The target is small ubiquitin-related modifier (SUMO) from Clupeocephala.

Target sequence: MADEKPKEAVKTESNEHINLKVAGQDGSIVQFKIKRHTPLIKLMKAYCDRQGLAMRQIRFRFDGQPVNETDTPSQLEMEDEDTIDVFQQQTGGLI

Starting minibinder: GTIRVIYKADEGETLDDLLDIAIELVAELTEGKISESEISKDFRKLLAKNPSGEIVANYEDYDITVTFVKDDDDPNKYKYFYLEIKPKSSNNQ

A model of the two together, with the target as the first chain:
């Protein structure tokens, strides 16, 4: 099944690219444009790079569930404009 | 409020490819208040003056920064670009 139409190719590419919002505890939002099959570790690394954070200092959650490094937007059934929440790992003792 | 976007570069995307994407995003996110052709002209000129890969463009209604983050091993390849669009102080909604 070889589709030559640009719409079919664009539909495939549109389904592969997704806009995600990463919400920090300070109310900040960083929007990511990534492919739907991109491991979310790449989003997490880029976020930490821009925020000056170490990965072990924060946690990412989607729909209240931890985001694993190998998860992809496709695997988690994320939709365009979905939000990933970022939480600081508390350090300094047992809480 | 301020708009912040990270675009993860695909393998094989050149600086020219990423610049085109950034120009289109700015035109879209400023809701056409700055024409795509004006953005393209300005960004290409500004980038040519700044080999570090940062564009700082000031418009009537927006201050815009684009930062292209290079691959560590190949100076002609990029990992992602970061786009920041800050509305200027006017009547805030």
């Amino acid at each position: 099944m070889a589709d030559e139409k640009p719409k079919e190719a664009v539909k495939t590419e549109s389904n592969e690219h997704i806009n995600l919002k990463v919400a920090g505890q300070d109310g900040s939002i960083v929007q990511f444009k990534i492919k739907r099959h991109t491991p979310l570790i790449k989003l997490m690394k880029a976020y930490c790079d821009r925020q000056g954070l170490a990965m072990r200092q924060i946690r990412f959650r989607f729909d209240g569930q931890p985001v694993n490094e190998t998860d992809t937007p496709s695997q988690l059934e994320m939709e365009d404009e979905d939000t990933i929440d970022v939480f600081q790992q508390q350090t300094g003792g047992l809480i | 409020g301020t708009i912040r976007v990270i675009y993860k570069a695909d393998e094989g995307e050149t600086l020219d490819d990423l610049l085109d994407i950034a120009i289109e995003l700015v035109a879209e996110l400023t809701e056409g208040k700055i024409s795509e052709s004006e953005i393209s002209k300005d960004f290409r000129k500004l980038l040519a003056k700044n080999p570090s890969g940062e564009i700082v463009a000031n418009y009537e209604d927006y201050d815009i920064t684009v930062t292209f983050v290079k691959d560590d091993d190949d100076p002609n390849k990029y990992k992602y670009f970061y786009l920041e669009i800050k509305p200027k102080s006017s009547n805030n909604q």

Nothing here is measured; all structures and effects on binding are model predictions.

## Mutant 1

Three replacements in the starting design, I to V at position 6, D to P at 10 and Y to G at 80, greatly loosen predicted binding. On the binder's first strand, I6 pairs its backbone with target Q31 and K33 and packs against V30, F32, A46 and R50. The binder's loop residue D10 forms a salt bridge with target K35, while Y80, on its fourth strand, covers target A46 and R50 and hydrogen-bonds to D49. The mutant cannot be placed reliably, and no single replacement can be blamed.

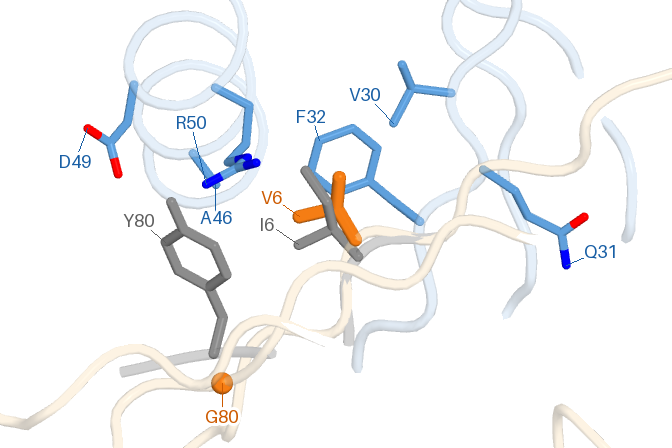
Replacements at 6 (I to V) and 80 (Y to G) on the earlier pose, with old side chains gray, new ones orange, and target F32, A46 and R50 blue. Dashes in these pictures mark polar contacts in a single prediction; a bond that most other predictions lack is treated as absent in the text.

## Mutant 2

R to S at position 4 with V to F at 5 gives a gain in predicted affinity. S4 keeps the backbone hydrogen bond to target Q31 but gives up V30. F5 adds target F32 to valine's contacts with Q31 and K33, while binder L25 eases off target K33. The larger ring plausibly outweighs these losses, though neither replacement is tested alone. Both are carried forward.

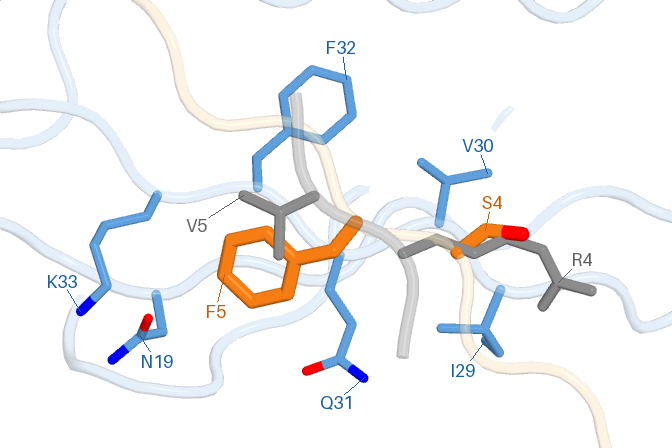
Replacements at 4 (R to S) and 5 (V to F), beside target V30 through K33.

## Mutant 3

With D to E at position 10, L to R at 25 and V to K at 69, predicted affinity falls steeply. D10 pairs with target K35, but the binder's L25 (first helix) and V69 (third strand) only graze the target. No dependable pose emerges; charges at these hydrophobic positions may disturb the binder's own fold.

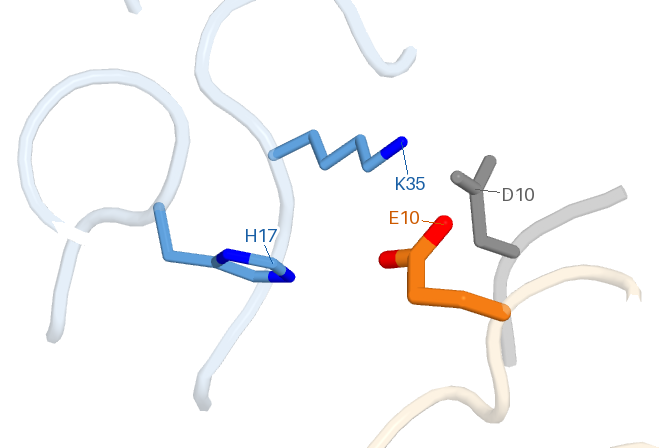
D to E at position 10, near target H17 and K35.

## Mutant 4

For E to H at position 11 and Y to W at both 80 and 82, the predicted verdict is a badly impaired binder. Its loop residue E11 has no lasting target contact, whereas both tyrosines lie against target R50. Tryptophan may be too bulky there, but the model gives no trustworthy complex to inspect.

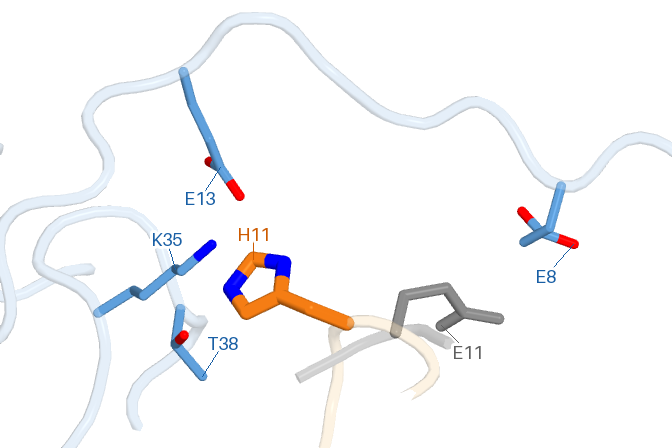
E to H at position 11 on the earlier pose, near target K35 and T38.

## Mutant 5

Built into the best design so far, S to E at position 4, E to D at 11 and Y to I at 80 sharply weaken modelled binding. Binder S4 offers only a backbone bond to target Q31, so I suspect the loss of the tyrosine against the target helix. With the pose uncertain, that remains an inference.

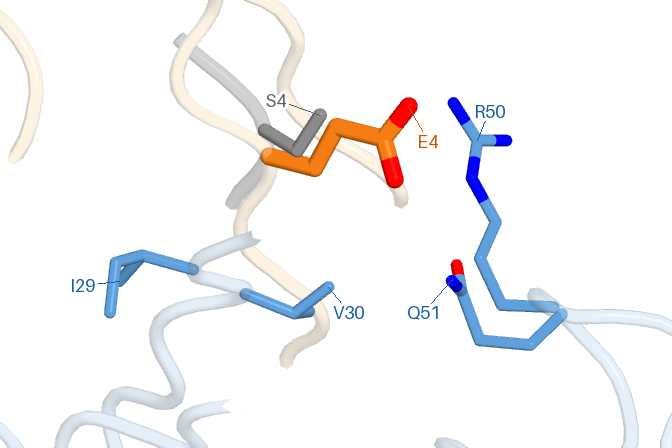
S to E at position 4, near target I29, V30 and R50.

## Mutant 6

Y to Q at position 80, alone, brings a large loss in predicted affinity and leaves no reliable pose. Glutamine can hydrogen-bond, but it lacks the flat ring that tyrosine lays over target A46 and R50. The site seems to need that ring together with the reach to target D49.

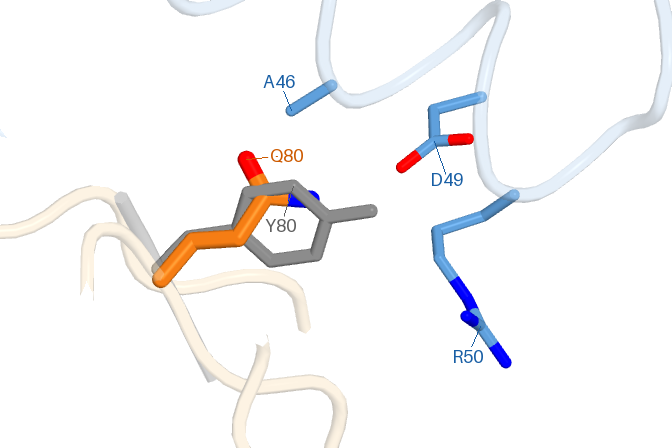
Y to Q at position 80 on the earlier pose, beside target A46, D49 and R50.

## Mutant 7

For K to I at position 8, predicted affinity rises. The lysine, on the first strand, puts a positive charge beside target K42. Isoleucine keeps the backbone bond to target K33 and the packing on I34 and K42, and adds F32 and L43. It probably both relieves repulsion and fills a hydrophobic patch.

Binder D10 also gains hydrogen bonds to target H37 and T38, although S4 loses its bond to target Q31 and I6 leaves target V30 and A46. I8 is carried forward.

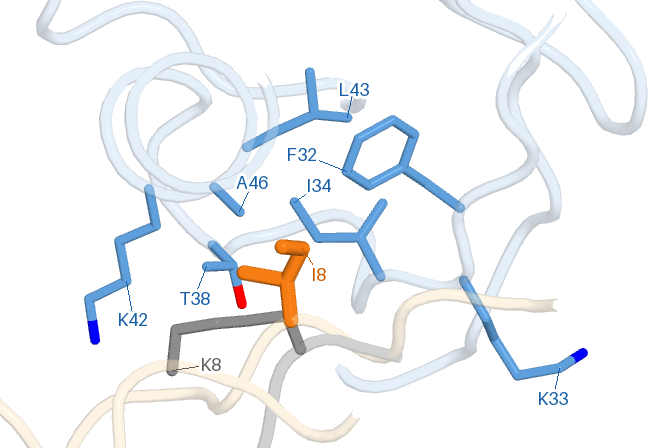
K to I at position 8, among target F32, I34, K42 and L43.

## Mutant 8

S to D at position 52 yields an equivalent binder by prediction. Neither residue makes steady target contact from this loop, so the new charge presumably has little to act on. S52 stays.

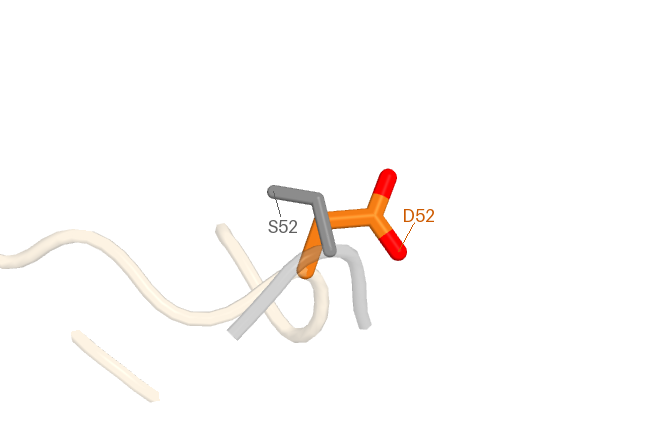
S to D at position 52, with no target residue nearby.

## Mutant 9

Introducing F to M at position 5 and D to Q at 10 preserves predicted binding. M5 retains target Q31 but loses N19 and F32; Q10 retains target K35 and T38 but loses H37. Elsewhere, binder I6 regains target V30, I8 loses target L43, and binder E13 loses its salt bridge to target K35. These contacts look negotiable, but neither replacement is kept.

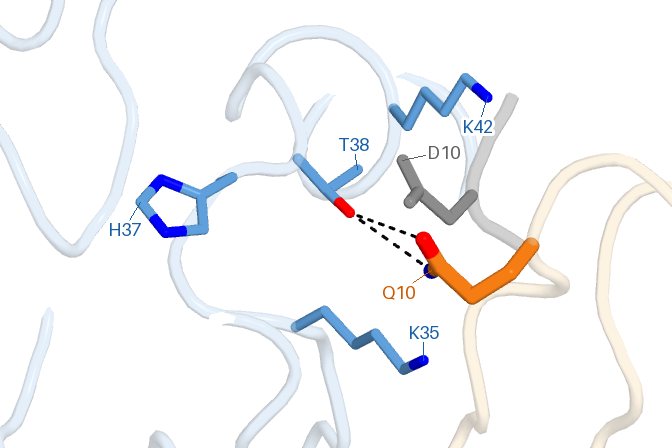
D to Q at position 10, near target K35, H37 and T38.

## Mutant 10

Y to F at position 7, A to G at 9 and L to P at 25 produce a large loss in computed affinity. On the first strand, F7 keeps target K33 but loses tyrosine's hydrogen bond and packing with H17. In the following loop, G9 loses a backbone hydrogen bond to target K42. P25 does pack against target K33, and neighbouring contacts rearrange. Proline may distort the binder's helix and glycine slacken its loop, but their effects cannot be separated.

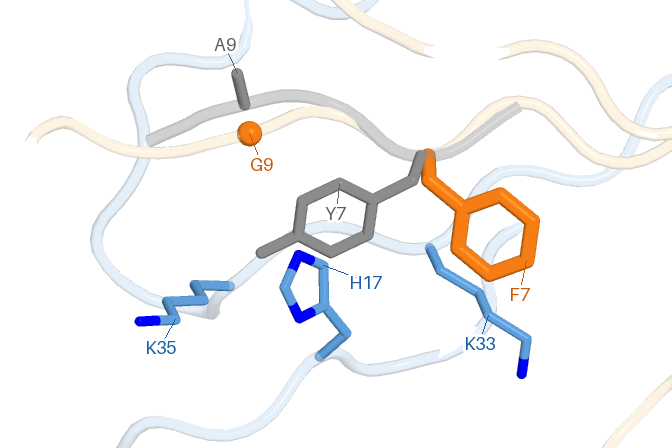
Replacements at 7 (Y to F) and 9 (A to G), near target H17, K33 and K35.

## Mutant 11

With D to G at position 10, predicted affinity stays level. Aspartate packs against target K35 and H37 and hydrogen-bonds to H37 and T38; glycine merely brushes K35 and T38, while binder I6 regains target V30. These polar contacts apparently add little net benefit, perhaps because water competes for them. D10 remains.

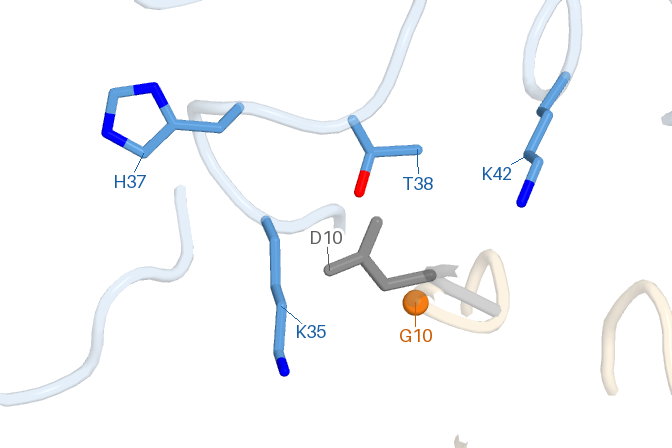
D to G at position 10, near target K35, H37 and T38.

## Mutant 12

For Y to F at position 7 with R to E at 44, the computed verdict is an equivalent binder. F7 loses the hydrogen bond to target H17 but still packs against H17 and K33, and binder F5 slips off target F32. Position 44, in the binder's second helix, has no steady target contact either way. The hydroxyl thus seems dispensable, pointing to the glycine or proline in mutant 10. Neither replacement is retained.

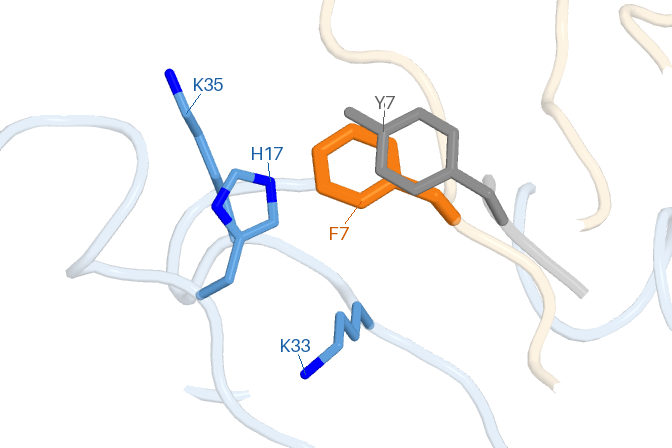
Y to F at position 7, beside target H17 and K33.

## Mutant 13

Putting I to W at position 8 and Y to N at 80 into the best design so far greatly loosens predicted binding, with no credible pose. Tryptophan may overfill the space between target F32, I34, K42 and L43. However, losing binder Y80 from target A46 and R50 could suffice, as mutant 6 suggests.

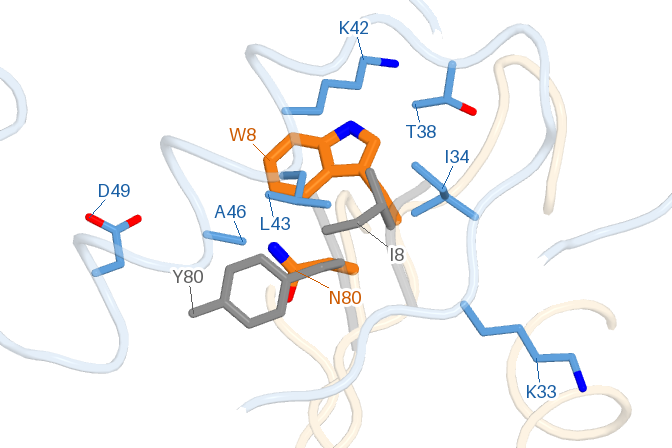
Replacements at 8 (I to W) and 80 (Y to N), near target I34, K42 and A46.

## Mutant 14

S to I at position 4 makes no appreciable change in predicted affinity. Both residues only skim target Q31, so the added hydrophobic bulk appears to find no partner. The replacement is dropped.

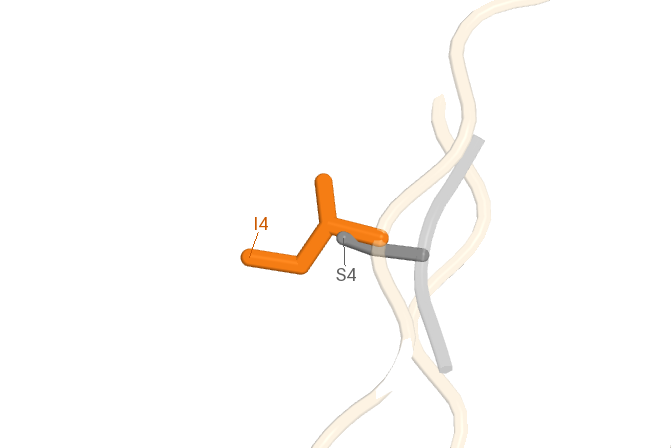
S to I at position 4, with no target residue close enough to draw.

## Mutant 15

For I to M at position 6 with Y to F at 82, modelled affinity holds steady. M6 keeps the backbone pairing and adds target V30 and A46 to its packing on F32 and R50. F82 still rests on target R50, though binder Y80 loses that contact. Both sites appear to tolerate similar nonpolar surfaces, but I6 and Y82 stay.

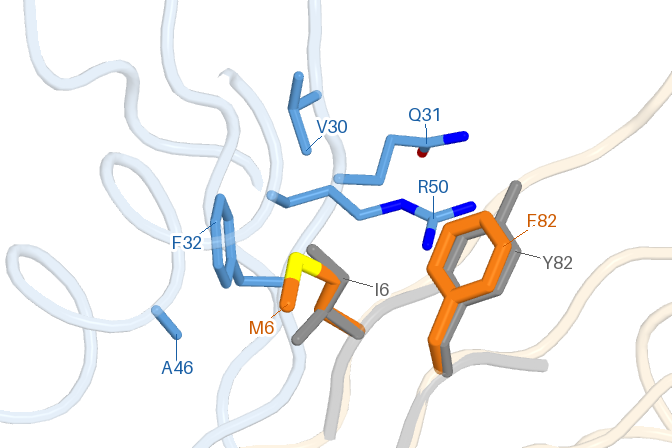
Replacements at 6 (I to M) and 82 (Y to F), near target V30, F32, A46 and R50.

## Mutant 16

S to R at position 4 with L to I at both 25 and 83 gives a greatly improved binder by prediction. R4, the starting residue, again packs against target V30 and bonds to the Q31 backbone. Binder I6 recovers target V30 and A46, while D10 releases target H37 and T38. Like the leucines, I25 scarcely reaches target K33 and I83, on the fourth strand, makes no steady target contact. Arginine may secure the strand's end while the isoleucines adjust internal packing, but none is tested alone. All three are kept.

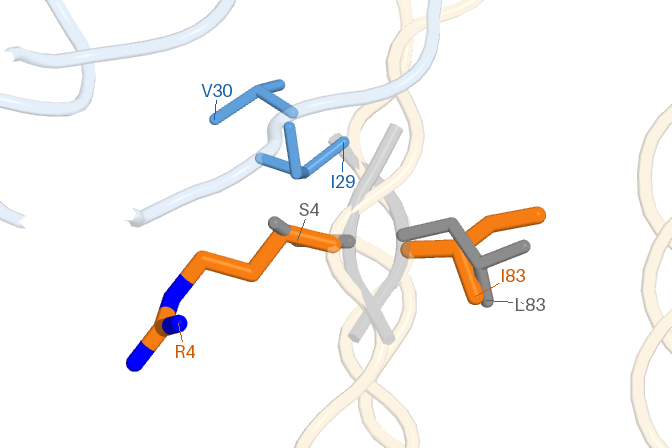
Replacements at 4 (S to R) and 83 (L to I), with the old binder laid onto the new pose, and target I29 and V30.

## What the target wants

Mutant 16 is the best design overall, with predicted binding far above the start. It differs from the start by F5, I8, I25 and I83.

Final sequence: GTIRFIYIADEGETLDDLLDIAIEIVAELTEGKISESEISKDFRKLLAKNPSGEIVANYEDYDITVTFVKDDDDPNKYKYFYIEIKPKSSNNQ

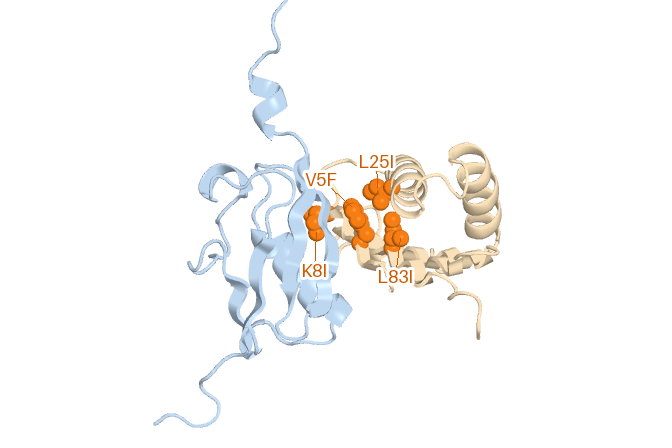
The final complex, target pale blue and binder pale orange, with side chains that differ from the start as orange spheres.

The predictions favor a binder strand that pairs with the backbone of target Q31 and K33 through positions 4, 6 and 8. Hydrophobic side chains suit the groove between the target's strand and helix: isoleucine or methionine at 6, and isoleucine rather than lysine at 8, beside target K42. The best design flanks these with arginine at 4 and phenylalanine at 5, although neither benefit is isolated.

On the fourth strand, the predictions strongly favor tyrosine at 80, against target A46, D49 and R50; every mutant replacing it fares far worse. Tyrosine or phenylalanine serves at binder positions 7 and 82, and position 10 accepts glutamine or glycine. Charges at 25 and 69, proline at 25 and glycine at 9 are best avoided, though those warnings rest on combined replacements.